Side-chain changes in a minibinder against a DUF2147 domain-containing protein

A phenylalanine on a helical stretch of the target, a DUF2147 domain-containing protein, marked the site, beside strands rich in hydrophobic residues and loops bearing acidic ones. All structures and binding effects reported here were predicted; none were measured.

Target sequence: MHALTADNFRRATFALFALAAADVSSASAQQEVANATPTAAPLDPGTLGGLWLSEKHDGVFSIRSCGDTICGALVGMQYDGPEIPRGKHGQSECGLTMLTDFRPGDDASGRWEGHILDPDSDKTYDAQIWSPRPNVMKLRGYVGIPLFGQTQTWTRYSGPIGAACKLPENP

Starting binder, 73 residues: QRKSRFFSSFFSEERIEVIYELLRLANNDDDDDDDLEAVARARDDDGGGPFFADERTERIRSYLRRRRRLRRQ

Computed backbone of the complex, before any changes:
Amino acid sequence: MHALTADNFRRATFALFALAAADVSSASAQQEVANATPTAAPLDPGTLGGLWLSEKHDGVFSIRSCGDTICGALVGMQYDGPEIPRGKHGQSECGLTMLTDFRPGDDASGRWEGHILDPDSDKTYDAQIWSPRPNVMKLRGYVGIPLFGQTQTWTRYSGPIGAACKLPENP
Amino acid sequence: QRKSRFFSSFFSEERIEVIYELLRLANNDDDDDDDLEAVARARDDDGGGPFFADERTERIRSYLRRRRRLRRQ
Repeated sequence: MHALTADNFRRATFALFALAAADVSSASAQQEVANATPTAAPLDPGTLGGLWLSEKHDGVFSIRSCGDTICGALVGMQYDGPEIPRGKHGQSECGLTMLTDFRPGDDASGRWEGHILDPDSDKTYDAQIWSPRPNVMKLRGYVGIPLFGQTQTWTRYSGPIGAACKLPENP
Repeated sequence: QRKSRFFSSFFSEERIEVIYELLRLANNDDDDDDDLEAVARARDDDGGGPFFADERTERIRSYLRRRRRLRRQ
């Protein structure tokens, strides 16, 4: 003797209404979870997303959606020897988030406002990023107001990235 | 060993000090244009201040003069 009488009756009857009962449970949780999970789509980086080679060709940054902001991580580096470069506090620079909290600026300039981290000094600066034309990104780091800053020109990267974030000699 | 230095050249200690001094002067109502220009020019002539060694110095001077005039209105 086994629970087949109740189990068989529930399976047969619930073949029609078990979808409703399971769906009611799932629908309740799905409705709450779906509405409580990020209600807005993650912020789309648009033309700023993807891999960018820094101005001196010594780093590749991956810019992506980070919830309601855009962030960028260092994913490729020029360095000699086997040891991964480290920041001021000994942290690995491979995969380090260095661009943070970027959002579209509140003016019509097309510039996105956020922060950049210098891992050598552990200082964070205000920054703007924008793409004036395909495959080109400008990054302006500044103190106080954007006038007190400097701009780098970054280019799209489509080359290889080695283990431990190692870039080829001529990326 | 070679190490990447992506942002360090933007913000030498000398440049940061000049920037903060300019911001302080720009917030004063009675600052003389000559004082603002003297600060900007001194860093241009320091031999190691590329931030102010080109046409950017003129843009900074123009901005500080315009900001001072707008405060008076």

Initially, the binder's N-terminal loop laid F6, F7, F10 and F11 across the target's strands, while its helices 1 and 3 gathered around target F148. Below, target residues are labelled as such, and all others belong to the binder.

Trial 1. Per the model, the loop changes S4D and F51V probably left recognition of the target intact. S4 had hydrogen-bonded to the backbone of target D58 and Q78, whereas D4 used its own backbone to reach target K56. Salt bridges shifted from K3 to R2 and R5, possibly an even exchange, and position 51 made no steady contact. The starting design remained the current lead.

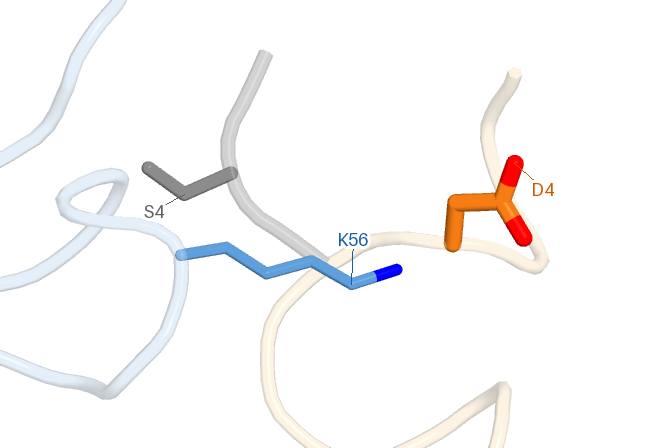
S4D near target K56, with the old binder laid onto the new pose; close-ups show old side chains gray, new ones orange and target residues blue. Here and below, any dashes link polar atoms that lie close in one sampled model; the text goes by what most predictions agree on, which may be fewer bonds.

Trial 2. With R56Q and R59Q in helix 3, the binder was predicted to bind more avidly. R56 had only grazed target Q150, but Q56 hydrogen-bonded to the backbone of target L147 and G149, suggesting that a neutral amide suited this exposed main chain. Q59 brushed target L147. The pair was carried forward into the current lead.

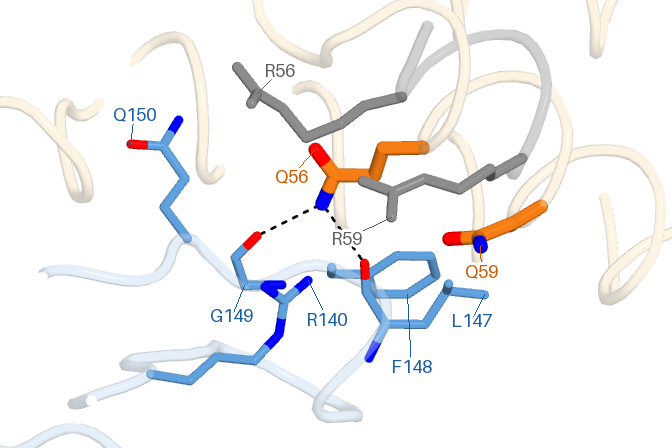
R56Q and R59Q with target R140, L147, F148, G149 and Q150.

Trial 3. Placed in the current lead, K3R and Q56N seemed unfavorable to modelled binding. The variant could not be positioned reliably. Asparagine may have been too short for the backbone bonds of Q56, although the loop change also altered the residue paired with target D120.

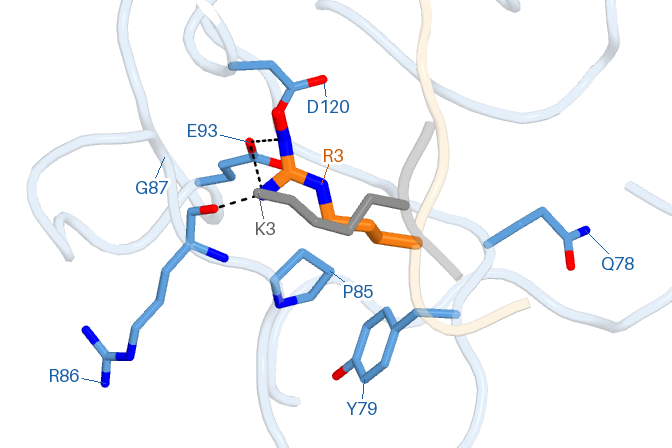
K3R with target P85, R86, E93 and D120.

Trial 4. Computationally, the binder carrying K3Q, Q56D and I60L bound less well than the current lead. Q3 gave up the salt bridge to target D120, and D56 traded its bonds to the target backbone for a salt bridge with target R140. In helix 3, L60 still lay against target L147 and F148, so the polar changes were the likelier cause.

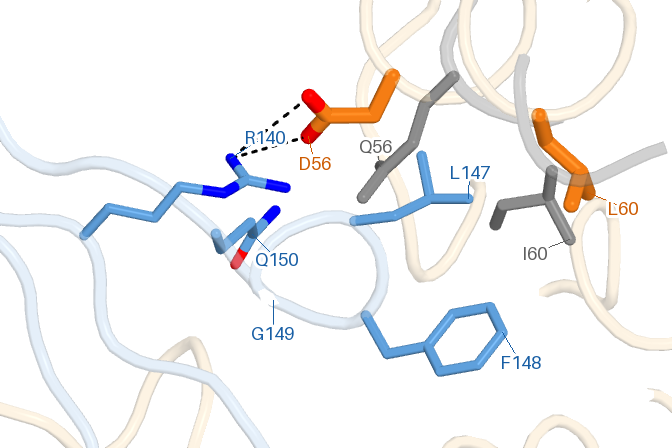
Q56D and I60L with target R140, L147, F148 and G149.

Trial 5. For predicted binding, S4E, Q56N and Q59G were harmful. No dependable arrangement emerged to explain this. Glutamate added negative charge near target D58, though aspartate had been tolerated there; the shortened amide at 56 and a helix-loosening glycine were other possible costs.

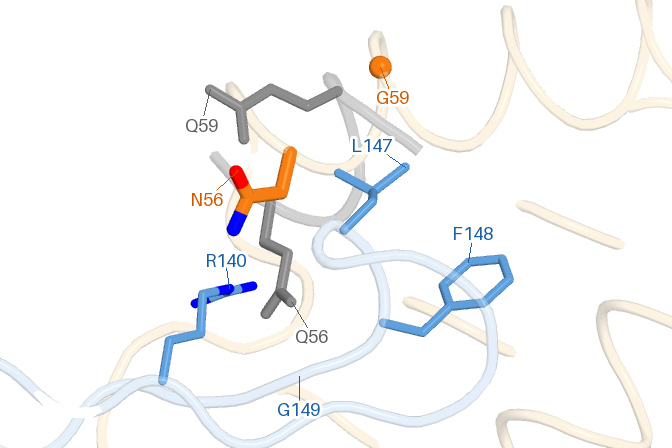
Q56N and Q59G with target R140, L147, F148 and G149.

Trial 6. Per the model, F7E, R15L and I60Y probably impaired recognition. The variant's placement was uncertain. F7 had nestled among target M98, I116, L139 and W154, presumably a poor setting for a carboxylate. In helix 1, leucine lacked the polar side chain of R15, which had bonded to the backbone of target F148 and G149.

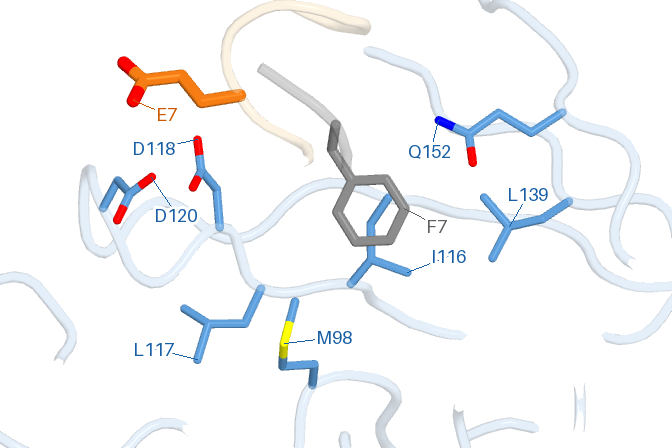
F7E, with the variant laid onto the earlier design's pose, among target M98, I116, D118 and L139.

Trial 7. With F7I, F11Y and Q56S, the binder was expected to bind far less avidly. No trustworthy complex was obtained. F11 had covered target I116, Y125 and G141 through V143, so the changes may have disturbed two hydrophobic anchors and the backbone bonds of Q56 at once.

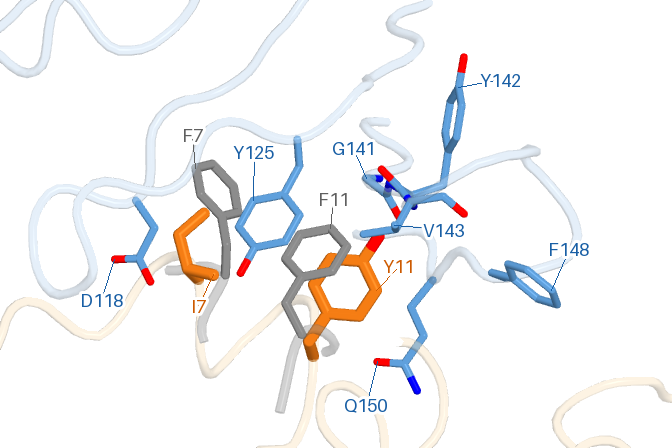
F11Y and F7I with target D118, Y125, G141, Y142 and V143.

Trial 8. In the current lead, F7I, L23F and I60F appeared strongly unfavorable to computed binding. The new contacts were unresolved. L23 in helix 1 and I60 had both leaned on target F148, where two added rings may have caused crowding, while position 7 lost its own ring.

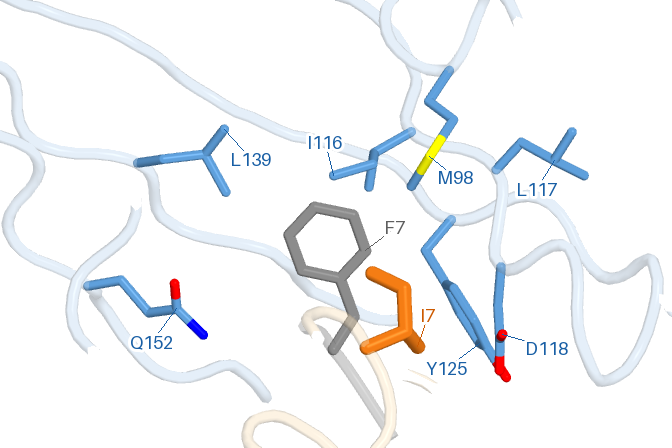
F7I with target M98, I116, L117 and L139.

Trial 9. Computationally, the binder carrying K3R, F11V and I19V bound less favorably than the current lead. R3 did not retain the salt bridge to target D120. V11 reached target Y125 and G141 but no longer target I116, Y142 or V143, suggesting that valine was too small for this patch. In helix 1, V19 stayed on target F148.

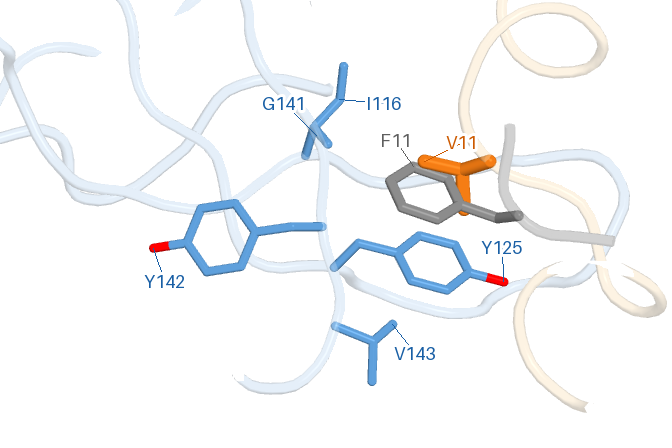
F11V with target I116, Y125, G141, Y142 and V143.

Trial 10. For modelled binding, S8P and Y20F were detrimental. S8 had skimmed target D118, and Y20 in helix 1 had rested on target V143, but the variant found no clear position. Proline may have restricted the loop next to F7; its effect was not separated from the loss of the tyrosine hydroxyl.

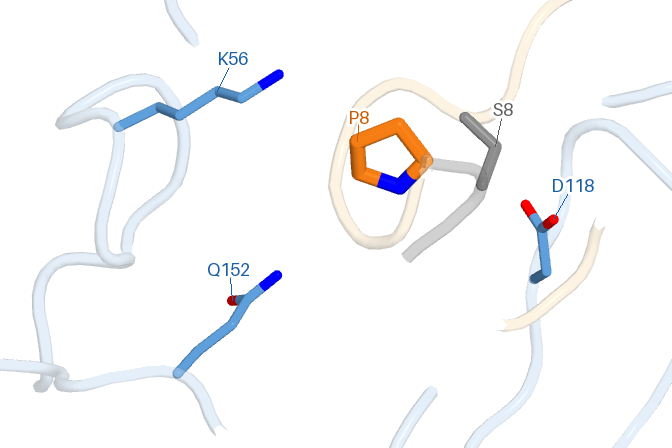
S8P with target K56, D118 and Q152.

Trial 11. Per the model, S4Q, R5N and Y63K probably weakened recognition. The resulting geometry was too uncertain to interpret. S4 and R5 had lain near target D58, while Y63 in helix 3 had covered target I145 and L147, nonpolar partners that plausibly suited a ring better than a charged lysine.

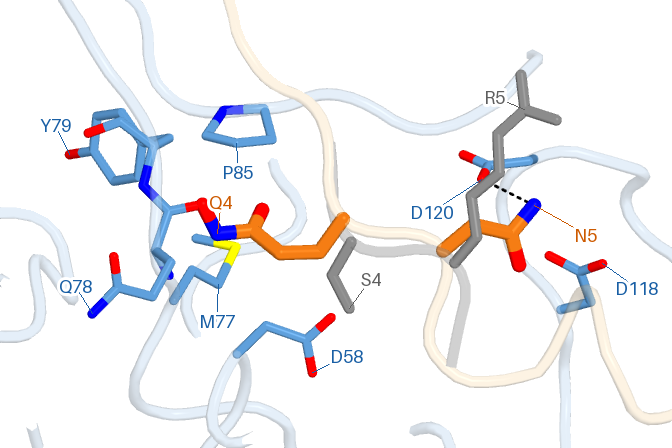
S4Q and R5N with target D58, Q78, D118 and D120.

Trial 12. With I19E and I60F, the binder was predicted to bind less avidly. Both isoleucines had pressed against target F148. A charge on one side of that ring and extra bulk on another may have spoiled the fit, although no reliable structure confirmed this.

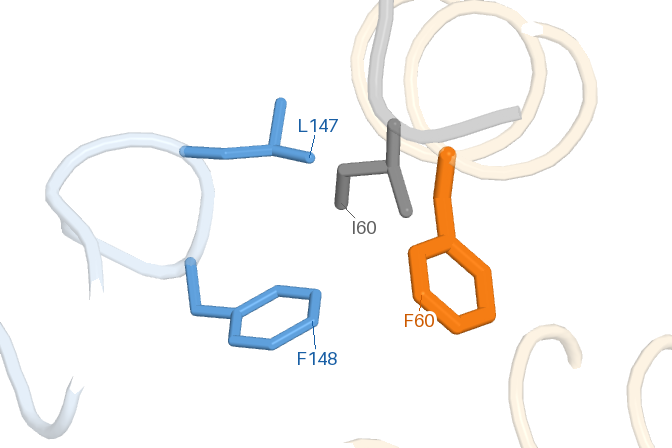
I60F with target L147 and F148.

Trial 13. Introduced into the current lead, Q1R, K3I and I16G seemed unfavorable to predicted binding. Position 1 remained peripheral, and I3 exchanged the salt bridge with target D120 for contact with target M77. G16 lost the packing of I16 on target Y125. Y20 also left target V143, consistent with glycine loosening helix 1.

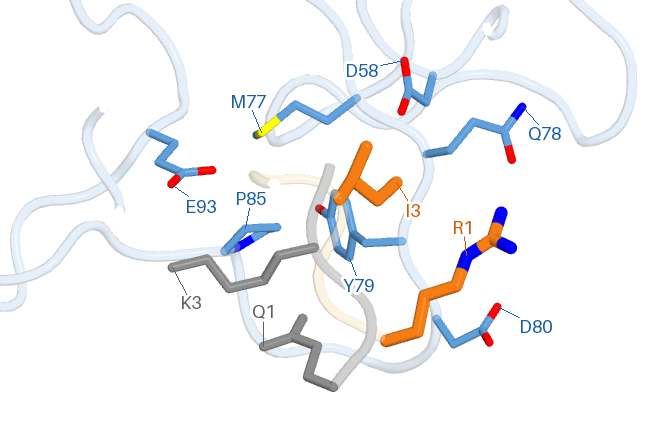
K3I and Q1R with target M77, Y79, D80 and E93.

Trial 14. Computationally, the binder carrying S9D, F10I and I16V bound more favorably than the current lead. S9 had only brushed target K56, whereas D9 hydrogen-bonded to target Q152, despite the like charge of nearby target E55. I10 kept the contacts of F10 with target Q150 and Q152 and added target G141. These loop gains perhaps outweighed the withdrawal of V16 from target Y125. All three changes were retained.

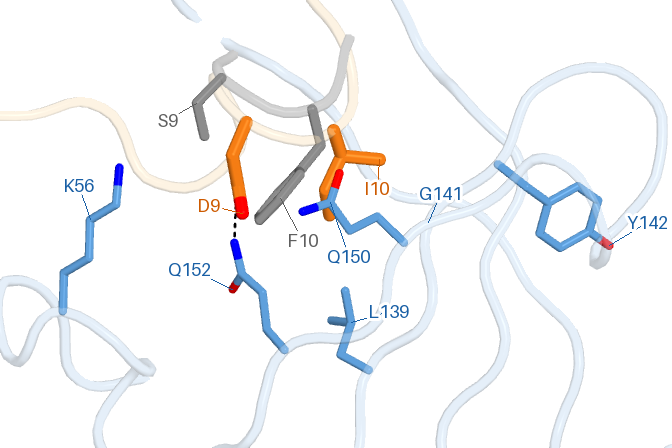
F10I and S9D with target K56, G141, Q150 and Q152.

Trial 15. For computed binding, F7I, D9Q and F51Q were harmful. I7 still met target M98 and I116 but lost target L139 and W154, suggesting an underfilled pocket. Q9 lay against target K56 without the bond to target Q152, and R2 lost its salt bridges. A new backbone bond from Q51 to target Q150 apparently did not compensate.

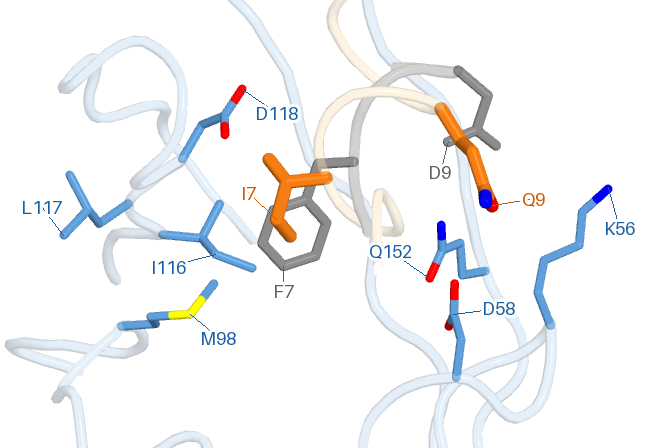
F7I and D9Q with target K56, M98, I116 and Q152.

Trial 16. Per the model, S4R, L23Q and R61L probably enhanced recognition greatly. R4 replaced the hydrogen bond of S4 to target D58 with a backbone bond to target K56. Nearby, R5 gained a salt bridge to target E93, F6 a backbone bond to target D58, and F7 contact with target L117. Q23 stayed on target F148, and position 61 remained off the interface. A reseated loop was a plausible explanation, though no change was isolated. This variant became the current lead.

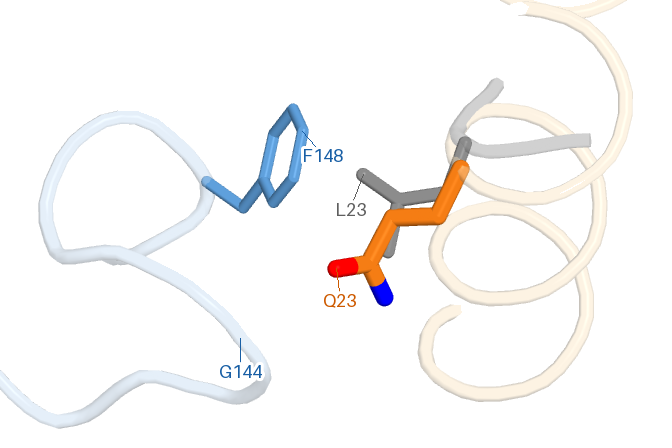
L23Q with target G144 and F148.

Trial 17. With F6I, S8Y and D33E, the binder was expected to bind much as before. I6 kept target D58, F61 and L74 and the backbone bond to target Q152, but lost target G59 and M98. Y8 gave up the hydrogen bond to target D118, and position 33 in helix 2 had no lasting contact. New salt bridges from K3 to target E93 and D120 may have offset the losses. The changes were not kept.

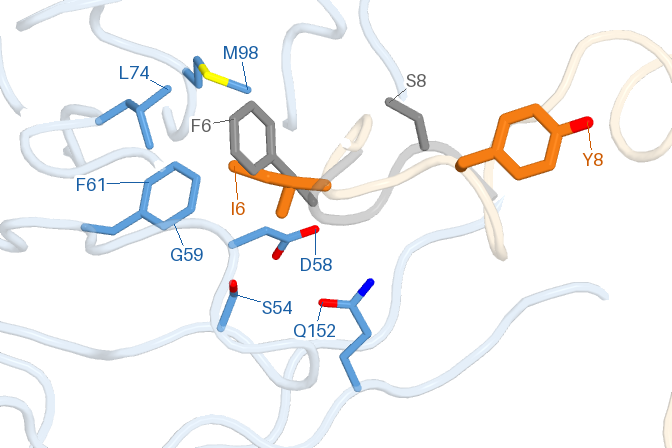
F6I and S8Y with target D58, F61, L74 and Q152.

Trial 18. Placed in the current lead, R5L, F11Y and Q23I seemed highly unfavorable to modelled binding. L5 forfeited the salt bridges to target E93 and D120. Y11 hydrogen-bonded to the backbone of target D126 and Y142 but left target I116, while I23 remained on target F148. Backbone bonds to target K56 and D58 also disappeared, suggesting that the loop had shifted.

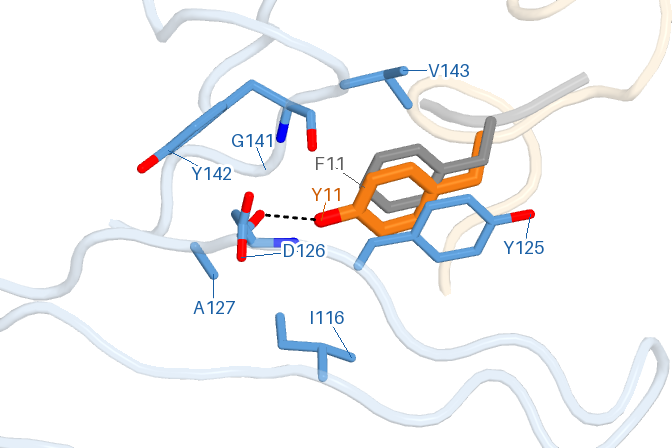
F11Y with target I116, Y125, D126 and Y142.

The best design came from trial 16 and carried S4R, S9D, F10I, I16V, L23Q, R56Q, R59Q and R61L. Its interface was confidently modelled, and its predicted binding was far better than that of the start.

Final binder: QRKRRFFSDIFSEERVEVIYELQRLANNDDDDDDDLEAVARARDDDGGGPFFADEQTEQILSYLRRRRRLRRQ

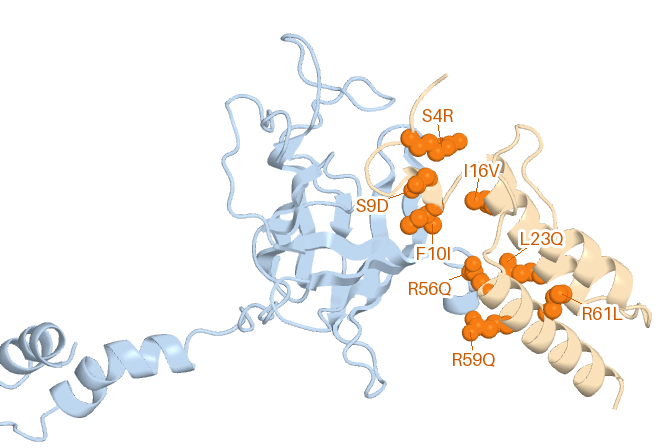
The final complex, with the target pale blue, the binder pale orange and side chains that differ from the start as orange spheres.

Overall, the predictions favored a hydrophobic loop across the target's strands, with phenylalanine at 7 against target M98, I116 and W154, and at 11 over target Y125 and G141 through V143. Isoleucine sufficed at 6 and 10. Polar contacts secured this loop, including backbone bonds from R4 and F6 and salt bridges from R5 to target E93 and D120 and from D9 to target K56.

Around target L147 and F148, the predictions favored isoleucine at 19 and 60, tyrosine at 63, and side chains able to hydrogen-bond to the target backbone, as R15 and Q56 did. They disfavored designs that replaced F7 or F11, shortened Q56, removed the charge at 5, put rings at 60 or charges at 19 or 63, or introduced helical glycines or a proline at 8. Because every trial combined changes, these preferences for individual positions remained inferences.